Designing a minibinder against a DUF2383 domain-containing protein from Bacillota

Target sequence: MDKQTVTLLKECNAGCKMAINSMERLSDFLMNGELEQTLTTYKEQHKKLEEESEKLLTELGESGQQPDKIAAAFSLITTEVKLMVKDDSTQIAKLLMNGCNMGIQSISECMNKCPDASHGSISLAKKLVKCEEKLMEDMKKYL

Starting binder: SRLRRIRELITALRKYAEIFAELSEEYEDKARDADDDDEDDREYYEEKAEAYAAYREEAIDYLEELEEVAAEQ

The predicted pose of the binder on its target:
Amino acid sequence: MDKQTVTLLKECNAGCKMAINSMERLSDFLMNGELEQTLTTYKEQHKKLEEESEKLLTELGESGQQPDKIAAAFSLITTEVKLMVKDDSTQIAKLLMNGCNMGIQSISECMNKCPDASHGSISLAKKLVKCEEKLMEDMKKYL
Amino acid sequence: SRLRRIRELITALRKYAEIFAELSEEYEDKARDADDDDEDDREYYEEKAEAYAAYREEAIDYLEELEEVAAEQ
Repeated sequence: MDKQTVTLLKECNAGCKMAINSMERLSDFLMNGELEQTLTTYKEQHKKLEEESEKLLTELGESGQQPDKIAAAFSLITTEVKLMVKDDSTQIAKLLMNGCNMGIQSISECMNKCPDASHGSISLAKKLVKCEEKLMEDMKKYL
Repeated sequence: SRLRRIRELITALRKYAEIFAELSEEYEDKARDADDDDEDDREYYEEKAEAYAAYREEAIDYLEELEEVAAEQ
């Protein structure tokens, strides 16, 4: 159904934008070259998924959903506070893993509420969930 | 300096706590004023009010933690 398809695509699009913004903010605090390379890889994967979701939304006469700008700016402040208290790879990994968990839950809940969404939108959502799961797994060695 | 940056973050956290309090109250007012026939709008406003109240609490928690760090300098 077009309504469920649009709902799922908008959730995926917003999730990608949030993830990209988080990784860009954390990049300023990276002192570990391996971790920095890992984040660059996942940021590019999220950019591709964001672009795919935007394309599918445009084909349906819609556009992507912007995240809450005030909440996003606040998240930047709280991230910096956390890193001011303890600025190491362990804290960055924890922040990323928390974000991955939130994304997995949000997208999965949306898929369960949108069982009639198009196969393309469900496939995209599953790719995003898998990306988050992989990122979370890759962060464990920094804990 | 680290102390100057800590004080800048404290200032920012205070400002966000005020912003979130105002937003939470604004959405509480919208929920109260919502048409009885528009339950979806009322539920949306209540959810937003609650979310901003939670953000305010988070800002206050971090503010308290950071003020303790600043006092140790």

All structures here are models, and the effects on binding are estimates that no experiment has tested.

Problem. The binder's Glu58, in its second helix, rests against target Phe74. What does E58D do?

Solution. The change is predicted to be tolerated. Asp58 still reaches Phe74, so the extra carbon of glutamate seems dispensable. The starting design remains the parent.

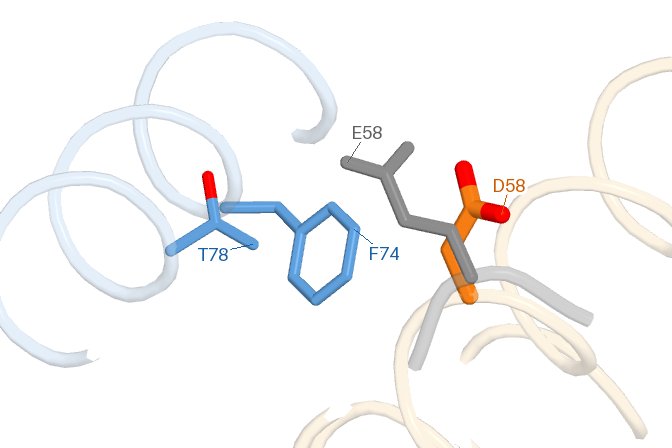
E58D beside target Phe74 and Thr78, with the old side chain gray, the new one orange and target residues blue. These views use one predicted model apiece and draw its polar contacts as dashes; the text goes by what most predictions agree on, which may be fewer bonds.

Problem. Arg5 pairs with target Glu80 and touches Met84, Leu13 meets target Ile77, and Tyr52 hydrogen-bonds to target Asp68. How does a mutant with R5Y, L13K and Y52F fare?

Solution. It is predicted to be damaging and is dropped. No reliable bound arrangement emerges. Placing lysine against a hydrophobic residue may be costly, but two polar interactions are altered as well.

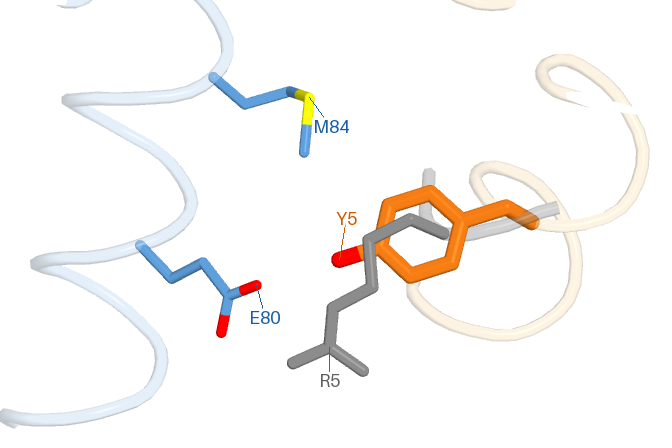
R5Y overlaid on the parent's pose, near target Glu80 and Met84.

Problem. Arg2 hydrogen-bonds to the backbone of target Met84, while Leu13 and Glu58 touch target Ile77 and Phe74. What follows from R2P, L13G and E58I?

Solution. The prediction is again damaging, with uncertain docking, so the parent stays. Proline and glycine can destabilize helices, and glycine also strips away Leu13's nonpolar surface.

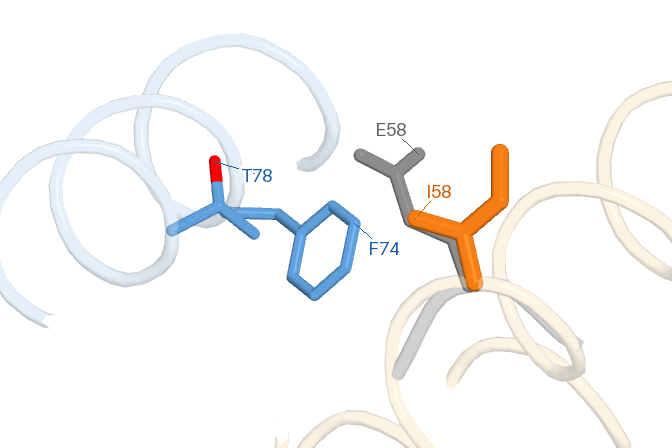
E58I superimposed on the parent's pose, by target Phe74 and Thr78.

Problem. Tyr62 lies against target Thr78, Val81 and Lys82, hydrogen-bonding to the last. What happens with Y62L?

Solution. This change is predicted to be advantageous and makes the new parent. Leu62 keeps all three neighbors without the hydrogen bond. Meanwhile Glu58 forms a salt bridge with target Lys82, and Leu13 reaches target Val81. The smaller side chain probably lets the helices settle together more comfortably.

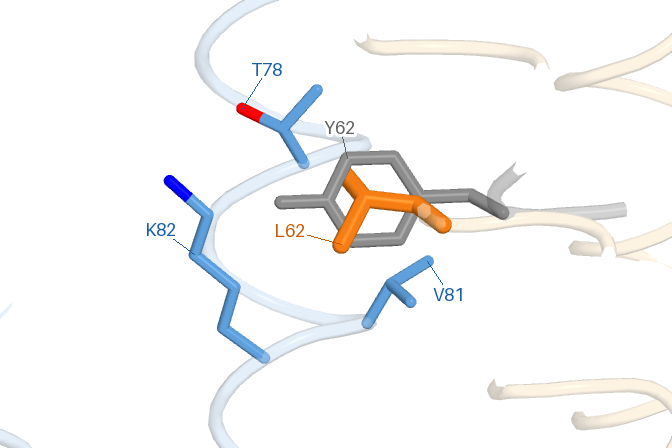
Y62L among target Thr78, Val81 and Lys82.

Problem. In the binder's first helix, Tyr16 touches target Ile70, Ala73 and Phe74, and Phe20 touches Ile70 and Phe74. In the second, Glu65 grazes target Val85. What about Y16I, F20Y and E65L?

Solution. The mutant is predicted to be highly advantageous and becomes the parent. Ile16 touches only Phe74, Tyr20 keeps both partners, and Leu65 settles on Val85. The binder's Leu13 and Leu62 now also meet Phe74, although some first-helix contacts with target Ile77 and Val81 disappear. A closer fit around Phe74 may explain the gain, but no single change can claim it.

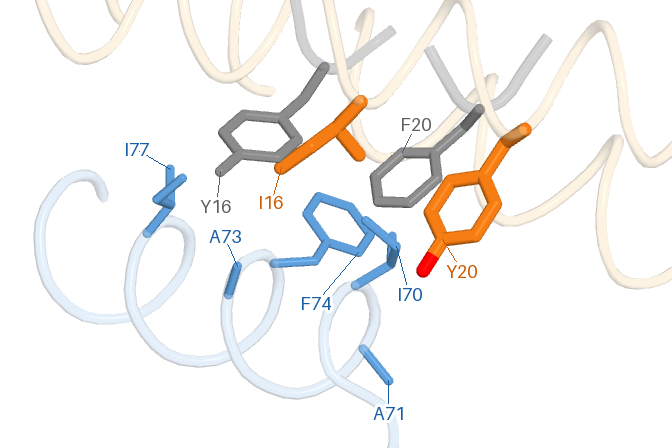
Y16I and F20Y facing target Ile70, Ala73, Phe74 and Ile77.

Problem. Arg5 still engages target Glu80 and Met84, and Val69 just brushes target Val85. What is the effect of R5Y with V69I?

Solution. The pair is predicted to be advantageous and is carried forward. Tyr5 replaces the salt bridge with a hydrogen bond to Glu80, and both it and Ile69 lie against Met84, while the binder's Leu9 loosens its contacts. Covering the methionine with nonpolar surface plausibly helps. In hindsight, R5Y seems an unlikely culprit in the earlier triple mutant.

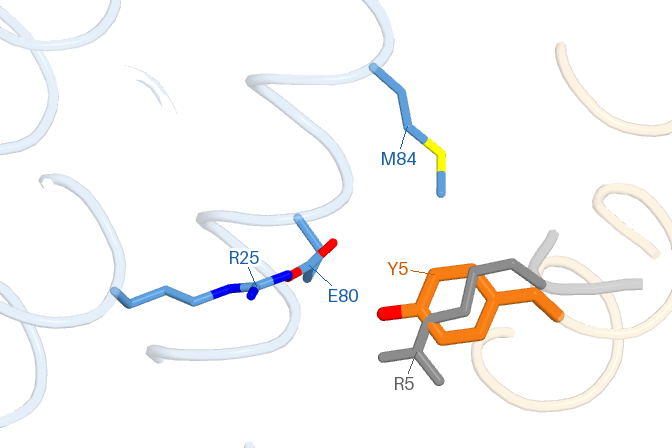
R5Y near target Arg25, Glu80 and Met84.

Problem. The binder's Ala70 has no lasting contact with the target. How does A70E fare?

Solution. It is predicted to be tolerated, leaving the parent in place. Glu70 also stays clear of the target, which presumably makes its charge harmless. Leu62 shifts from target Phe74 to Ile77.

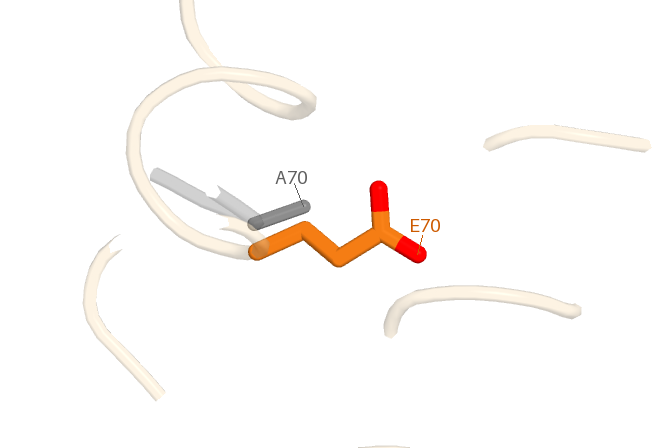
A70E, with no target residue close enough to show.

Problem. Ile16 now touches target Ala73 and Phe74, Tyr20 touches target Ile70 and Phe74, and Ile69 meets target Met84. What if I16Y, Y20F and I69V restore the original residues?

Solution. The reversal is predicted to be severely damaging and is discarded. Tyr16 actually reaches more of the target, adding Ile70 and Ile77, and Phe20 keeps its partners. However, Val69 loses contact, Leu62 leaves target Phe74, and Leu65 leaves target Val81. A bulky ring at 16 may disturb the fit elsewhere, so more contacts need not mean a better design.

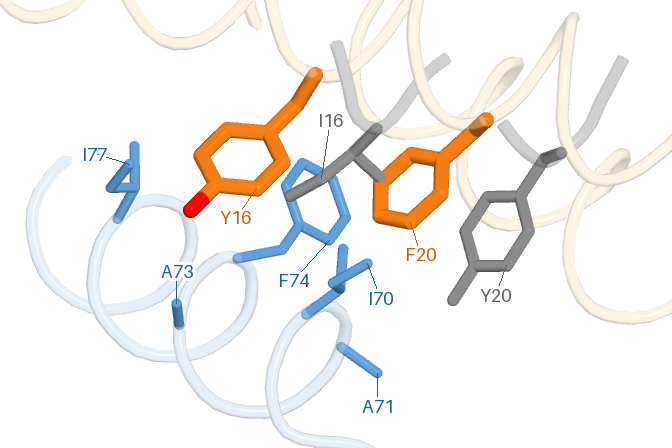
I16Y and Y20F opposite target Ile70, Ala73, Phe74 and Ile77.

Problem. Tyr44 leans on target Lys113, Leu65 on target Val81 and Val85, and Ile69 on target Met84. What do Y44L, L65E and I69V do?

Solution. Together they are predicted to be tolerated, and the parent is retained. Leu44 loses contact and Val69 only skims target Val85. Glu65 touches Val85 and forms a salt bridge with target Lys82, perhaps offsetting the losses. Since I69V is acceptable here, positions 16 and 20 look more responsible for the preceding result.

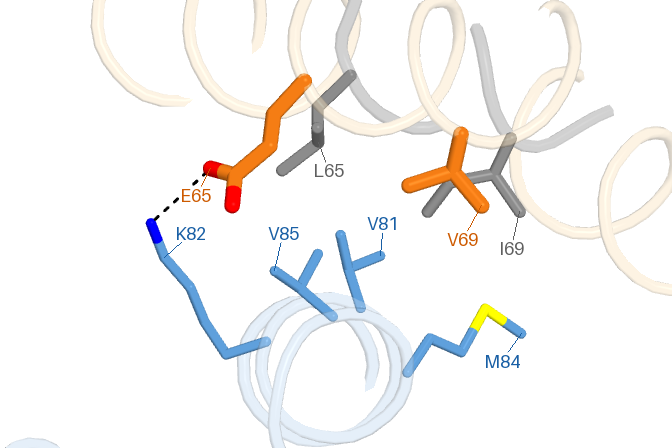
L65E and I69V beside target Val81, Lys82, Met84 and Val85.

Problem. Glu58 touches target Phe74, and Leu62 spans target Phe74, Thr78 and Val81. What comes of E58K and L62T?

Solution. Heavily damaging is the prediction, and the mutant, which finds no dependable placement, is set aside. Lysine could repel target Lys82, while threonine offers a shorter, more polar side chain to a largely hydrophobic patch.

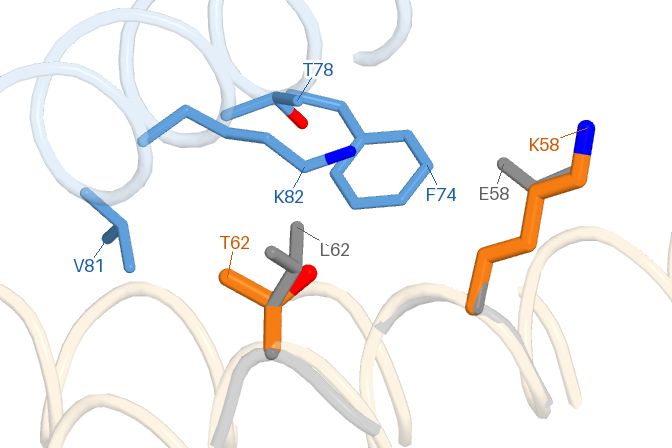
E58K and L62T laid over the parent's pose, by target Phe74, Thr78, Val81 and Lys82.

Problem. Ile16 contacts target Ala73 and Phe74, and Ile19 contacts target Ile70. How do I16F and I19V compare?

Solution. They are predicted to be damaging and are not kept. Phe16 extends to Ile70, but Val19 hardly reaches it. The binder's Tyr20 loses Ile70, and Leu13 and Glu58 lose Phe74, despite some new contacts elsewhere. Once more, a ring at 16 seems to displace its neighbors.

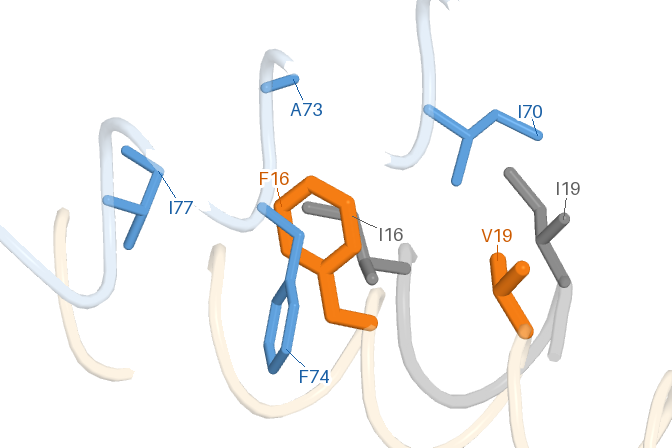
I16F and I19V with target Ile70, Ala73, Phe74 and Ile77.

Problem. Glu58 and Ala59 both touch target Phe74, and Ile69 touches target Met84. What results from E58I, A59L and I69Y?

Solution. This mutant is predicted to be very damaging, with no credible docked structure, and the parent stands. Alanine already reaches Phe74, so leucine may not have room, though the other changes could contribute.

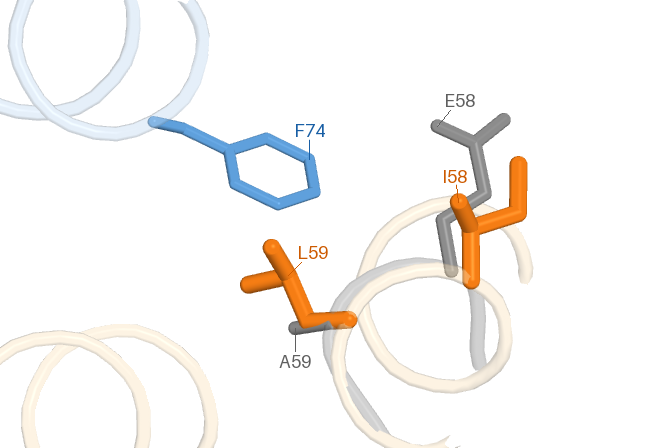
E58I and A59L placed on the parent's pose, next to target Phe74.

Problem. Ala59 and Leu62 share target Phe74, and Leu62 also covers target Thr78 and Val81. What about A59T with L62I?

Solution. The pair is predicted to be strongly damaging and is dropped. Its position on the target is uncertain. Both new residues branch close to the backbone, which suits helices less well and may spoil a tight fit.

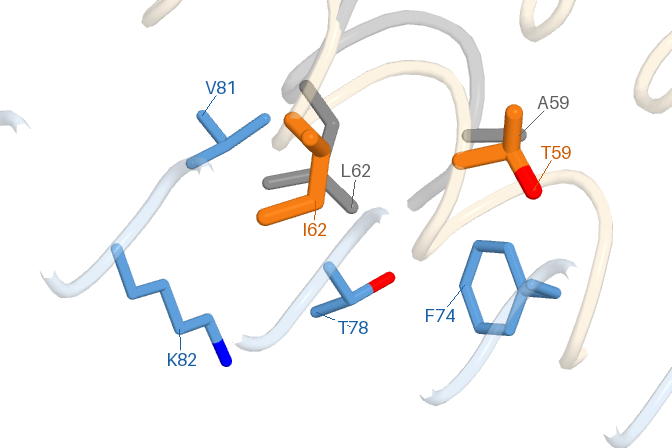
A59T and L62I near target Phe74, Thr78, Val81 and Lys82.

Problem. Leu9 lightly touches target Ile77, Glu80 and Met84, while Ala59 and Leu62 flank target Phe74. How do L9I, A59R and L62V fare?

Solution. They too are predicted to be severely damaging and are discarded, with no trustworthy complex to inspect. Arginine probably crowds Phe74, and valine lacks leucine's reach.

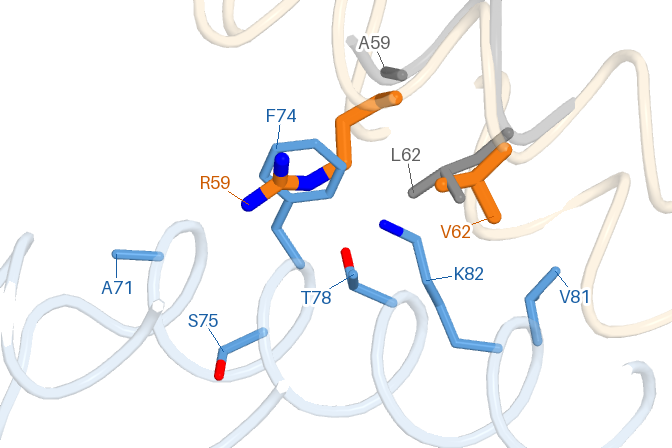
A59R and L62V overlaid on the parent's pose, near target Phe74, Thr78 and Val81.

Problem. Tyr5 engages target Glu80 and Met84, Tyr44 touches target Lys113, and Leu65 covers target Val81 and Val85. What do Y5N, Y44W and L65R bring?

Solution. The predicted effect is very damaging, docking is unresolved, and the parent stays. Asparagine may cover Met84 poorly. Arginine at 65 could repel target Lys82, with which glutamate paired earlier.

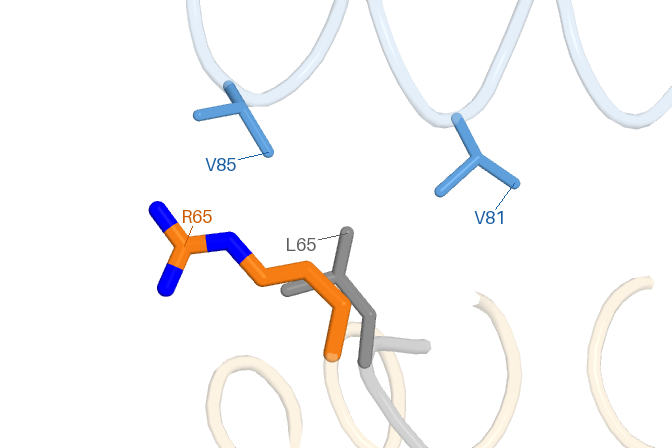
L65R beside target Val81 and Val85.

Problem. Arg2 now only brushes target Met84, and Ala59 sits against target Phe74. What happens with R2Q and A59M?

Solution. The mutant is predicted to be highly damaging and is not kept. No convincing bound structure appears. Because Arg2 makes so little contact, the enlargement at 59 is the likelier cause.

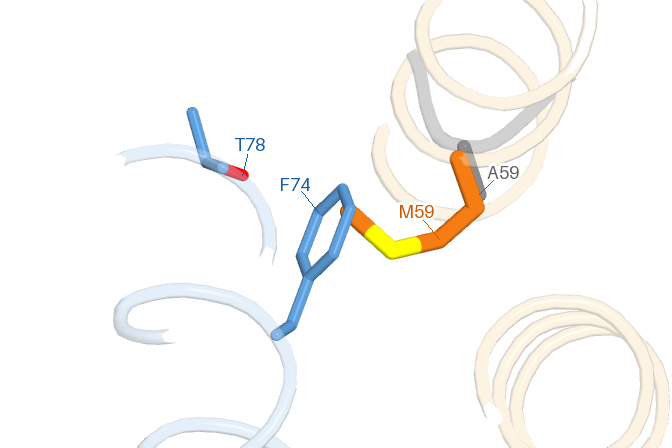
A59M superimposed on the parent's pose, by target Phe74 and Thr78.

Problem. Ile19 touches target Ile70, the binder's loop residue Asp36 makes no lasting contact, and Tyr55 grazes target Phe74. What is the effect of I19D, D36E and Y55F?

Solution. This combination is predicted to be advantageous and is adopted. Asp19 still touches Ile70, Glu36 stays off the target, and Phe55 still only grazes Phe74. Leu62 moves from Phe74 to target Ile77. These contacts do not explain the gain.

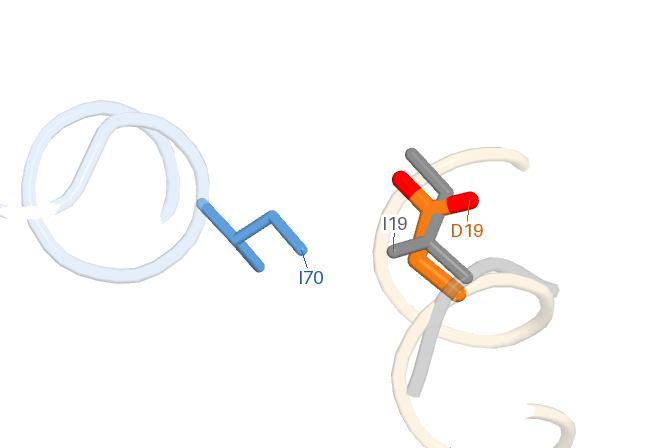
I19D next to target Ile70.

That mutant is the best design overall, predicted to be far better than the start and modeled with a confident interface.

Final binder: SRLRYIRELITALRKIAEDYAELSEEYEDKARDADEDDEDDREYYEEKAEAYAAFREEAIDLLELLEEIAAEQ

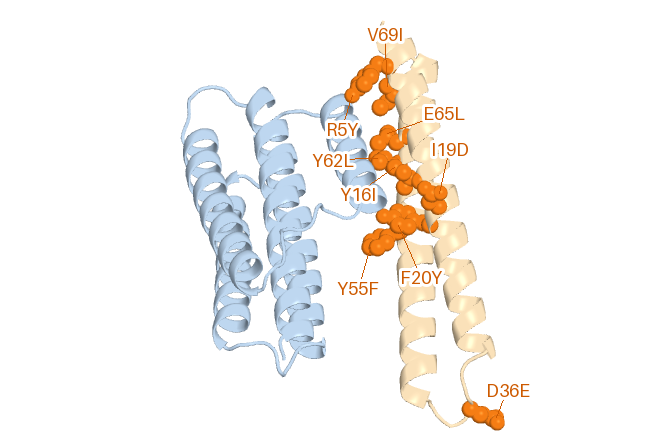
The final complex, with the target pale blue, the binder pale orange and side chains that differ from the start as orange spheres.

What does this target want? The predictions favor two binder helices covering the mostly hydrophobic helical strip from target Ile70 to Val85. Around target Phe74 and Ile77, they favor Leu13, a compact Ile16, Tyr20 and a small Ala59. Leu62 suits target Thr78 and Val81, with Leu66 also on Val81. Tyr5 and Ile6 cover target Met84, and the tyrosine hydrogen-bonds to Glu80. Binder position 65 accepts leucine or glutamate, 58 accepts either acidic residue, and 19 need not be hydrophobic.

The predictions disfavor rings at binder position 16, lysine or glycine at 13, anything larger than alanine at 59, threonine, valine or isoleucine at 62, and positive charges near target Lys82. These warnings come from mutants with several changes, so each is an inference.